# Mutating a nanobody against an Acinetobacter CinA family protein

The target is an Acinetobacter CinA family protein, possibly a single domain of it: MFNKCCELLAKEKIKIAFFESASAGYLAYRFSLSPYSGDILIGSLVSYDLRVKENTLHISEELIEKYTAESMQVTVEMINKGKELLHADGFVAPVSYTHLRAHETD

The starting nanobody, numbered sequentially along its chain, is: EVQLVESGGGTVQPGGSLRLSCEVSGTGFRILSMGWDRQAPGKQRELVATIYRGGGIKYADSVKGRFAISRDKDKNTVYLEMNNLKPEDTAVYYCDVVVDRDKEKTIFNSWGQGTQVTVSS

Computed backbone of the complex, before any changes:
Amino acid sequence: MFNKCCELLAKEKIKIAFFESASAGYLAYRFSLSPYSGDILIGSLVSYDLRVKENTLHISEELIEKYTAESMQVTVEMINKGKELLHADGFVAPVSYTHLRAHETD
Amino acid sequence: EVQLVESGGGTVQPGGSLRLSCEVSGTGFRILSMGWDRQAPGKQRELVATIYRGGGIKYADSVKGRFAISRDKDKNTVYLEMNNLKPEDTAVYYCDVVVDRDKEKTIFNSWGQGTQVTVSS
């Protein structure tokens, strides 16, 4: 699956970056193992500690307090704020599976 | 696959108005935010406005008070009403959506191909 995805991205000349939190760089690592990684992987930001989210990504403290650091709402904001830090054709963030369906009603 | 179609760009005089629209189509995803970025010649792409699934709205300081973002949830369409346009607003405007794709357990953004806005005296 990852190799097939990486091959397609390379064929389409799409370069991607990752924004991760608790996954601690796992997605970027997995993609780096592909023979296509040099063609597609721009980089990654791991905002593991809250201070990275607040001070580097400029995600508001109020949002994090309201929804928590690993919430869908904060994860979407990581992409929207982070795309100004890294220049790529697309940005990807992992999603917490435990609470995915709960955020659909918000 | 997420497909984005921007429209509404064009050339206007300073002080003029334009309304951009972006229709999002495709299957297998949920829209978490919709918005607009812009890129002027020789500059980096910058965030202009975002509307979130929950209704929250954010603007870049440079457009606050002049631009208004809205959406039509029935049509998966986001709009940008641009008023009191200035020469510095000249750029290619890109529709940007952040989506959740259940089968991939990831969220990602997708940009359209862009629509040109030119403000010239």

All structures and binding effects described here are computational predictions rather than measurements.

## Serine 33 to tryptophan, aspartate 102 to glutamine, asparagine 109 to isoleucine

In CDR1, Ser33 hydrogen-bonds to the target's Asn80. In CDR3, Asp102 has no steady contact, while Asn109 rests against the target's Phe91 and pairs with its backbone. Once these mutations are made, the binder is predicted to grip far more loosely than the starting design, our template. No reliable pose emerges. Replacing two small hydrogen-bonding side chains with hydrophobic ones may be the cause.

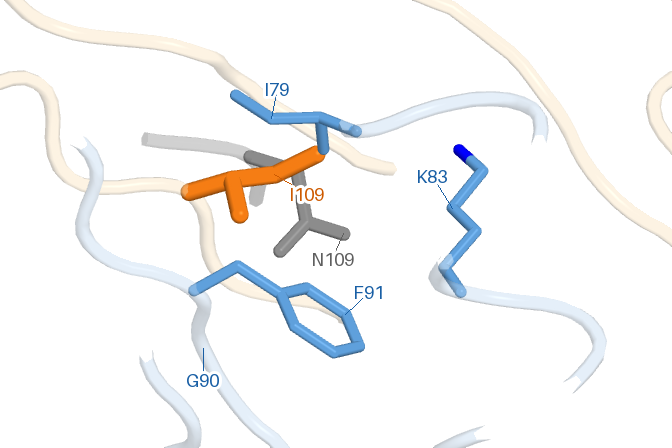
Asparagine 109 to isoleucine near the target's Ile79, Lys83 and Phe91, with the old side chain gray, the new one orange and target residues blue. Dashes in these pictures mark polar contacts in a single prediction; the text counts only contacts that most of the models share.

## Arginine 53 to lysine, aspartate 96 to serine, aspartate 102 to glutamate

Arg53, in CDR2, grazes the target's Asp106, Asp96 in CDR3 forms a salt bridge with the target's Lys83, and Asp102 is free. The predicted effect on binding is neutral, so the template stays. Lys53 and Glu102 find no steady partner, but Ser96 hydrogen-bonds to Lys83, and framework Leu47 gains contact with the target's Asn80. A small polar group seems an adequate substitute for the charge at 96.

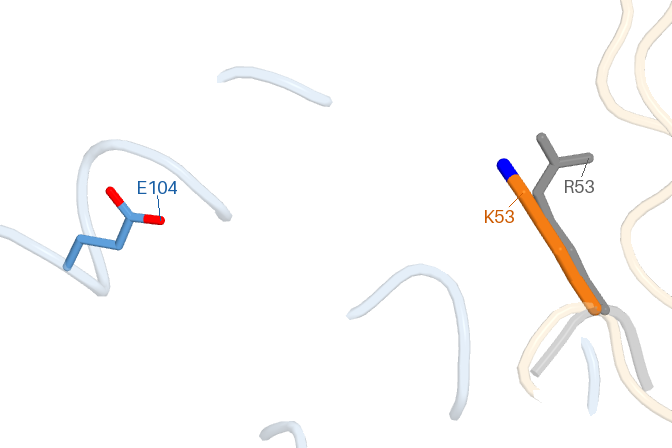
Arginine 53 to lysine, shown with the target's Glu104.

## Arginine 30 to glutamate, aspartate 102 to tryptophan, lysine 105 to tryptophan

Arg30, in CDR1, makes a salt bridge with the target's Glu104. Asp102 is free, and Lys105 in CDR3 pairs backbones with the target's Val95 while leaning on its Tyr97. Against the target, this variant is predicted to perform on par with the template, which is retained. Glu30 and Trp102 make no steady contact, and Trp105 keeps only the backbone bond. The salt bridge looks dispensable, though binder Lys58 also escapes a nearby like charge, the target's Lys81.

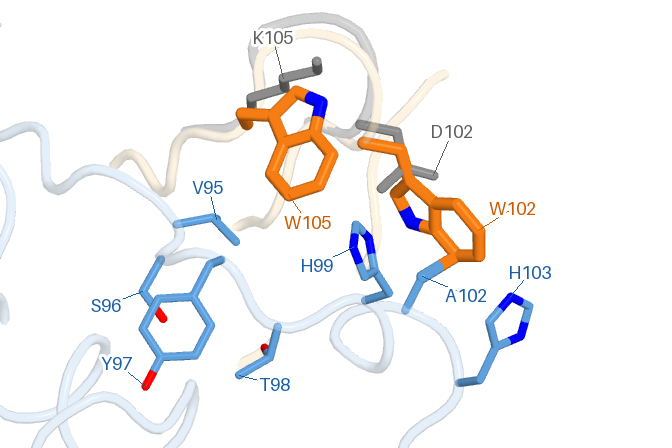
Lysine 105 to tryptophan and aspartate 102 to tryptophan, with the target's Val95, Tyr97 and His103.

## Aspartate 100 to tyrosine, threonine 106 to phenylalanine, asparagine 109 to tyrosine

Within CDR3, Asp100 brushes the target's Met72, Val95 and His103, Thr106 sits against its Val92, and Asn109 pairs with its Phe91. Predicted binding deteriorates sharply versus the template, and the model cannot place the variant reliably. Three new rings may crowd the stretch that runs along the target's strand.

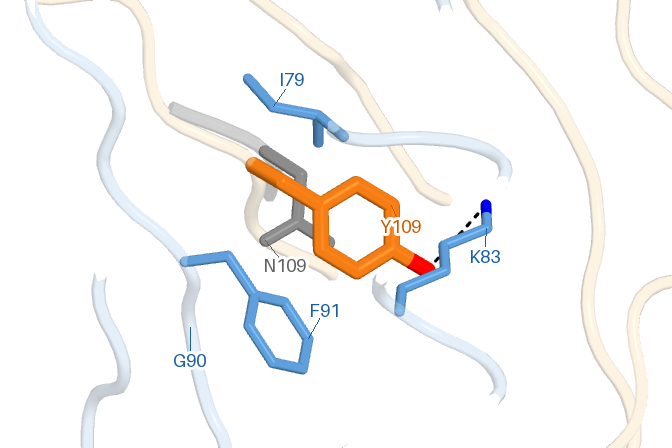
Asparagine 109 to tyrosine, with the target's Ile79, Lys83 and Phe91.

## Arginine 53 to serine, threonine 106 to valine, asparagine 109 to phenylalanine

Arg53 only skims the target's Asp106, whereas Thr106 and Asn109 lie against its Val92 and Phe91. One would expect this variant to bind more weakly than the template. Its pose is uncertain. Valine is close to threonine in shape, so I suspect the replacement of the amide at 109, without being able to isolate it.

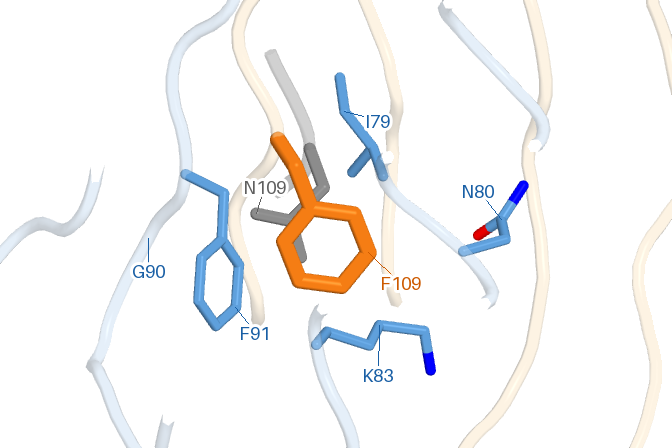
Asparagine 109 to phenylalanine, with the target's Ile79, Asn80, Lys83 and Phe91.

## Leucine 32 to phenylalanine, tyrosine 52 to asparagine, asparagine 109 to tyrosine

Leu32 in CDR1 touches the target's helical Met72 and Val76, Tyr52 in CDR2 covers its Val76 and hydrogen-bonds to its Glu77, and Asn109 holds its Phe91. The short version: much worse predicted binding than the template. No dependable pose is found, perhaps because the helix and strand contacts are disturbed together.

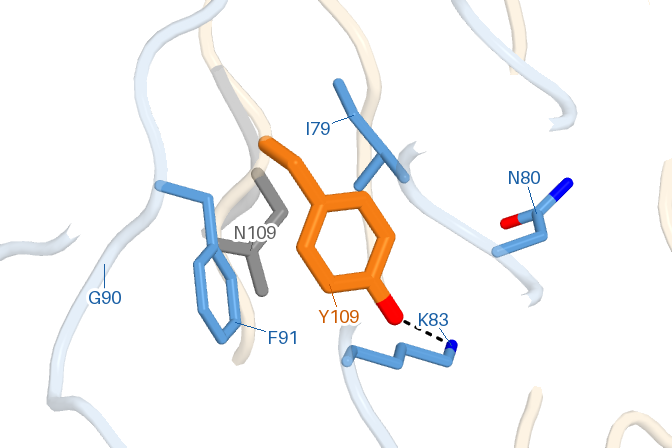
Asparagine 109 to tyrosine beside the target's Ile79, Asn80, Lys83 and Phe91.

## Arginine 53 to isoleucine, aspartate 96 to arginine, phenylalanine 108 to tyrosine

Arg53 lies marginally against the target's Asp106, Asp96 pairs with its Lys83, and Phe108 in CDR3 rests on its Val92. With these mutations made, the modelled grip is far looser than the template's. There is no trustworthy pose, but repulsion is a plausible reason, since Arg96 would bring a positive charge up to Lys83.

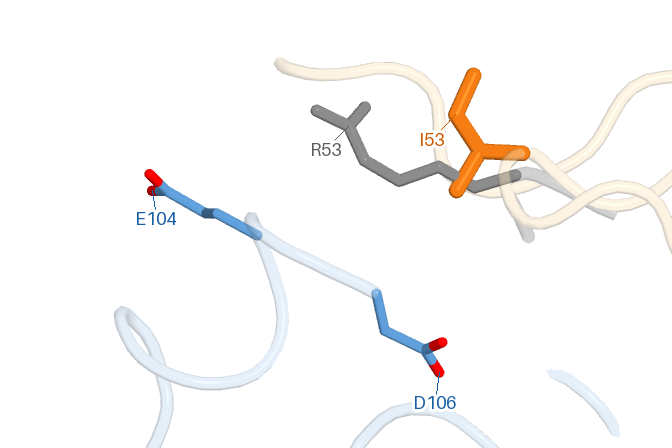
Arginine 53 to isoleucine, laid onto the template's pose, with the target's Glu104 and Asp106.

## Aspartate 100 to tyrosine

Asp100 makes only glancing contact with the target's Met72, Val95 and His103. The computed effect of this single mutation is neutral, and the template is unchanged. Tyr100 settles against Met72 and Val95, but binder Leu32 loses Met72, so one hydrophobic contact may simply replace another.

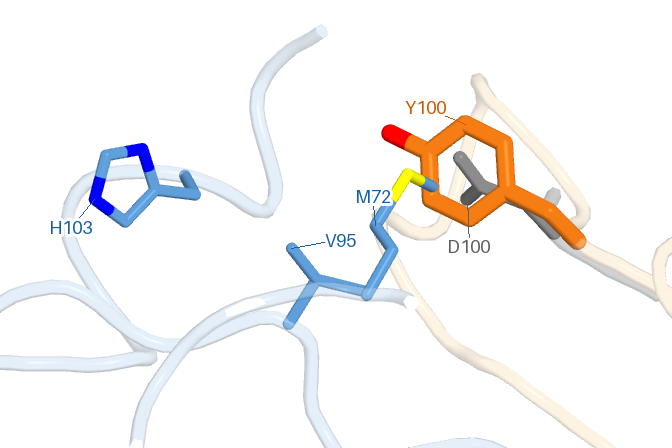
Aspartate 100 to tyrosine, with the target's Met72, Val95 and His103.

## Valine 99 to arginine, aspartate 100 to tyrosine, asparagine 109 to glutamine

Val99 in CDR3 has no steady partner, Asp100 is at the fringe of the target's Met72 and Val95, and Asn109 pairs with its Phe91. This variant is predicted to perform better than the template and replaces it, carrying all three mutations forward.

Arg99 stays unengaged, Tyr100 again covers Met72 and Val95, and binder Thr106 eases off the target's Val92. Gln109 keeps the backbone pairing and also reaches the target's Ile79. Since Tyr100 alone is neutral, the longer amide is an attractive explanation, although Arg99 or the combination could matter.

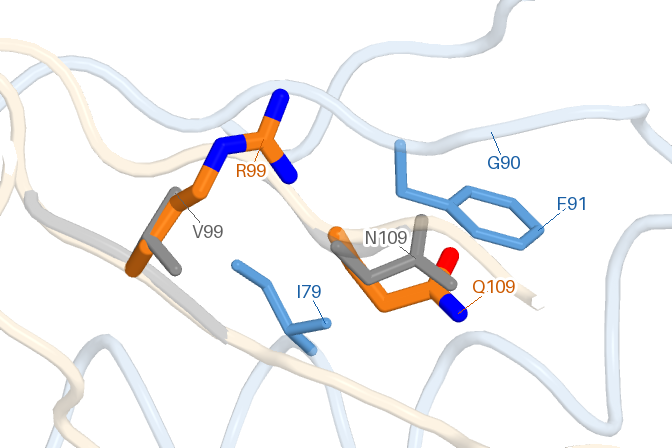
Asparagine 109 to glutamine and valine 99 to arginine, with the target's Ile79, Gly90 and Phe91.

## Aspartate 102 to tyrosine, lysine 105 to tyrosine, glutamine 109 to valine

Asp102 remains free, Lys105 touches the target's Val95, Tyr97 and Leu100, and Gln109 spans its Ile79 and Phe91. Predicted binding deteriorates versus the template, with no well-defined pose. Positions 102 and 105 have already accepted large rings, which points tentatively to Val109.

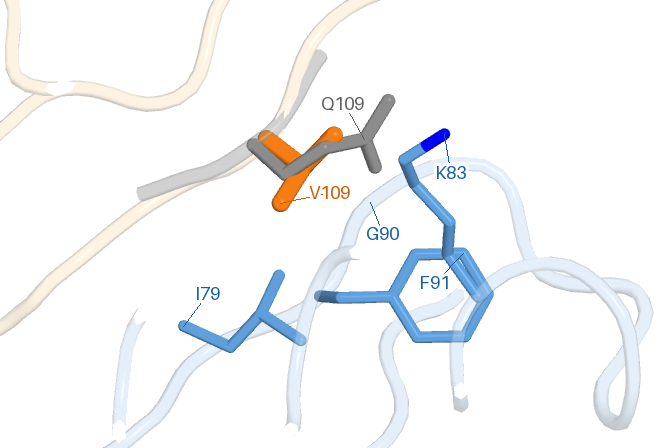
Glutamine 109 to valine, with the target's Ile79, Lys83 and Phe91.

## Aspartate 96 to glutamate, lysine 105 to threonine, glutamine 109 to alanine

Asp96 pairs with the target's Lys83, Lys105 with its Val95 backbone, and Gln109 with its Phe91. One would expect far weaker binding than the template's. The variant cannot be positioned with confidence. Alanine gives up both reach and polarity, and glutamate may be too long where aspartate and serine fit.

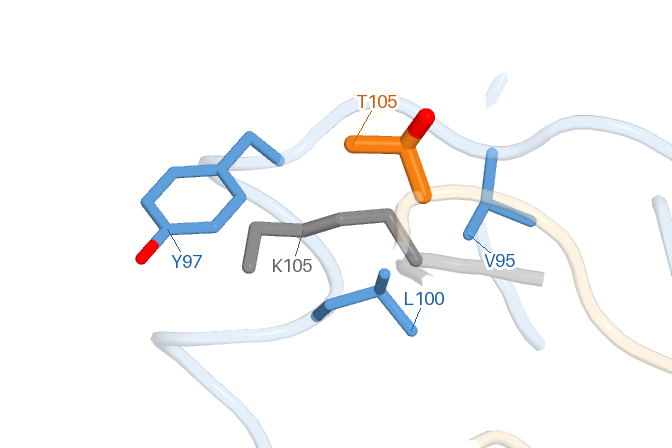
Lysine 105 to threonine, with the target's Val95, Tyr97 and Leu100.

## Leucine 32 to valine, threonine 106 to serine, phenylalanine 108 to isoleucine

Leu32 contacts the target's Val76, Thr106 skims its Val92 through Pro94, and Phe108 lies on its Val92. In short, the prediction is much worse binding than the template. No pose is secure. All three side chains shrink, which may loosen the fit, but the contacts single out none of them.

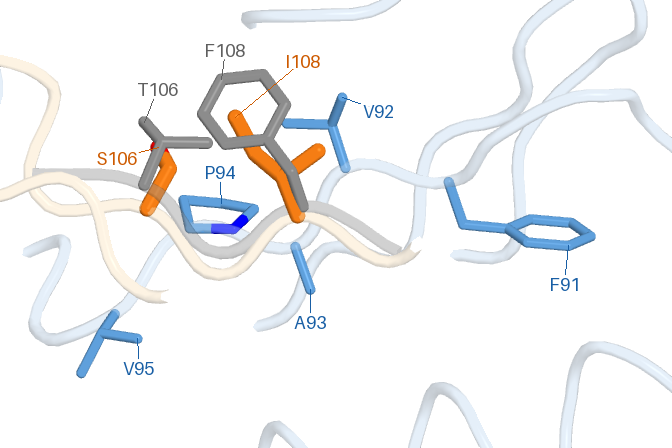
Threonine 106 to serine and phenylalanine 108 to isoleucine, along the target's Phe91 through Val95.

## Glutamine 109 to phenylalanine

Gln109 lies against the target's Ile79 and Phe91 and pairs with the latter's backbone. Once it is mutated, the binder is predicted to grip more loosely than the template. This change alone leaves the pose unresolved. Together with the other variants at 109, it suggests that the site needs a polar amide despite its hydrophobic neighbours, perhaps because the target's Asn80 and Lys83 are close.

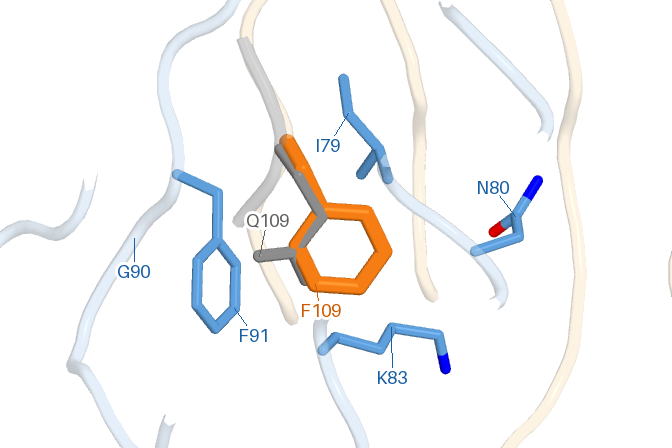
Glutamine 109 to phenylalanine, with the target's Ile79, Asn80, Lys83 and Phe91.

## Glycine 54 to tryptophan

Gly54, in CDR2, makes no steady contact with the target. The predicted effect on binding is positive, and this variant becomes the template. Trp54 lies on the target's helical Gln73 and Val76. Covering that surface with a broad ring apparently outweighs the loss of the hydrogen bond from binder Ser33 to the target's Asn80.

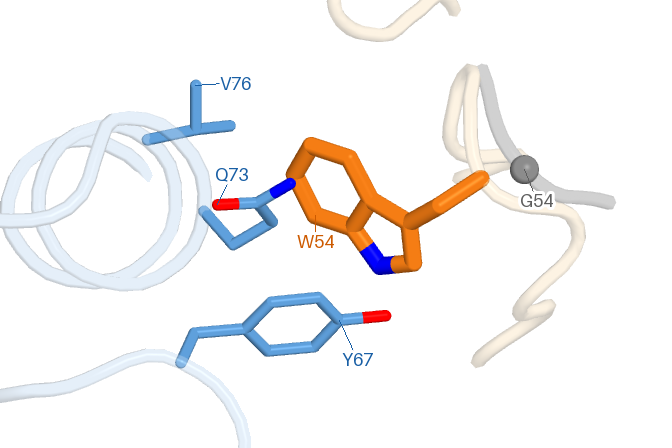
Glycine 54 to tryptophan, with the target's Tyr67, Gln73 and Val76.

## Leucine 32 to histidine, aspartate 96 to arginine, valine 98 to leucine

Leu32 touches the target's Val76, Asp96 pairs with its Lys83, and Val98 in CDR3 meets its Val76 and Ile79. The variant is predicted to perform far worse than the template, and it yields no convincing pose. Arg96 would again face Lys83, while His32 and the larger Leu98 may fit poorly around Val76.

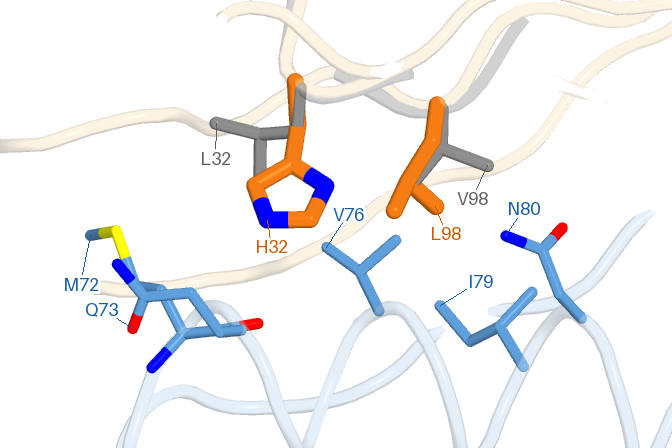
Valine 98 to leucine and leucine 32 to histidine, laid onto the template's pose, with the target's Met72, Val76 and Ile79.

## Arginine 53 to serine, valine 98 to serine, phenylalanine 108 to glutamine

Arg53 now has no steady contact, Val98 sits against the target's Val76 and Ile79, and Phe108 against its Val92. Predicted binding improves greatly over the template, and all three mutations are carried forward.

Ser53 is free, Ser98 keeps only Val76, and Gln108 still touches Val92. Elsewhere, binder Leu47, Trp54 and Thr106 gain the target's Asn80, Tyr67 and Val92 respectively, while Lys105 leaves the target's Leu100. Less bulk may let the nanobody seat more closely, but no one mutation can take the credit.

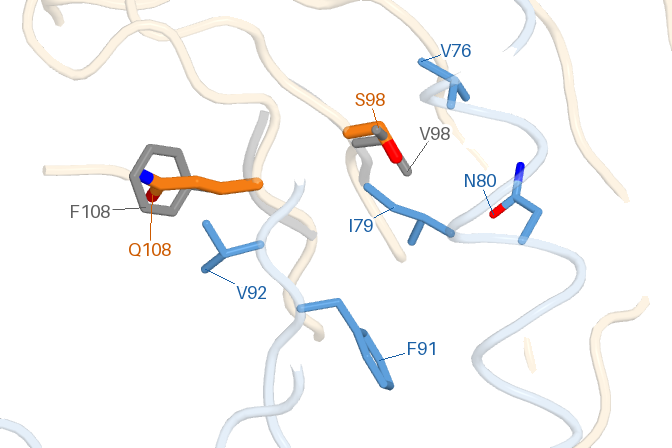
Valine 98 to serine and phenylalanine 108 to glutamine, with the target's Val76, Ile79 and Val92.

## Serine 33 to tyrosine, lysine 58 to arginine, tyrosine 100 to proline

Ser33 grazes the target's Val76 and Asn80, Lys58 in CDR2 forms a salt bridge with its Glu77, and Tyr100 covers its Met72 and Val95. One would expect far weaker binding than the template's.

Tyr33 presses on Val76 and Asn80, and binder Tyr52 gains a hydrogen bond to Asn80 as Leu47 loses contact with it. Arg58 keeps the salt bridge but approaches the target's Lys81, and Pro100 gives up Val95. Crowding, repulsion and a constrained CDR3 backbone could each contribute.

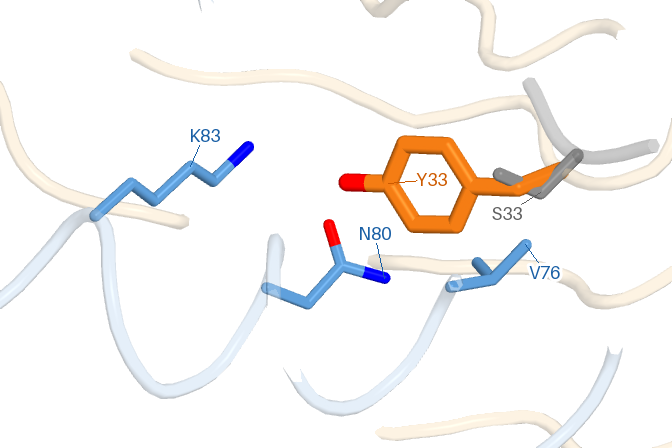
Serine 33 to tyrosine, with the target's Val76, Asn80 and Lys83.

## The resulting design

The best design carries Ser53, Trp54, Ser98, Arg99, Tyr100, Gln108 and Gln109. It has a confidently modelled interface and is predicted to bind far better than the starting nanobody.

Its sequence is: EVQLVESGGGTVQPGGSLRLSCEVSGTGFRILSMGWDRQAPGKQRELVATIYSWGGIKYADSVKGRFAISRDKDKNTVYLEMNNLKPEDTAVYYCDVSRYRDKEKTIQQSWGQGTQVTVSS

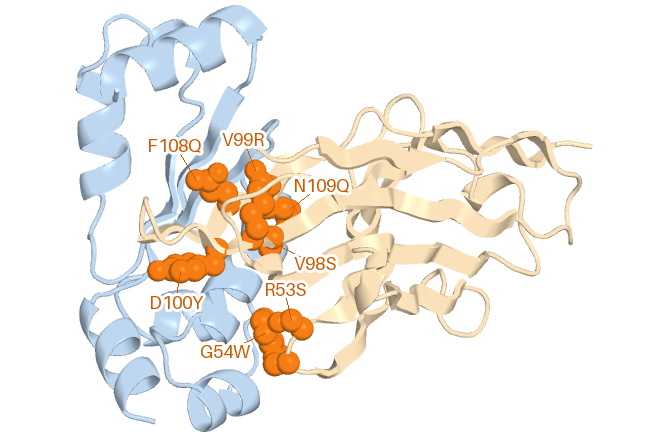
The final complex, with the target pale blue, the binder pale orange and the mutated side chains as orange spheres.

## What this target wants from a binder

The predictions favor a CDR3 that pairs with the target's backbone, through binder 105, 107 and 109 to Val95, Ala93 and Phe91. Ile107, never mutated, supplies a hydrophobic anchor against the target's Met72, Thr75, Val76 and Ile79. Position 109 favors an amide, and in the final model Gln109 also hydrogen-bonds to the target's Asn80 and Lys83.

Over the target's helical face, the models favor tryptophan at 54, retain Leu32, Tyr52 and Tyr100, and accommodate a small residue at 98. The target's Lys83 pairs with binder Asp37 and Asp96, though serine can serve at 96, and its Glu77 pairs with Lys58. Framework Gln44 and Trp111 hold the target's His87 and Phe91.

The predictions argue most clearly against hydrophobic or aromatic residues at 109. Arginine at 96, large rings at 33 and replacements of Leu32 also look unfavorable, though those were tested only alongside other mutations.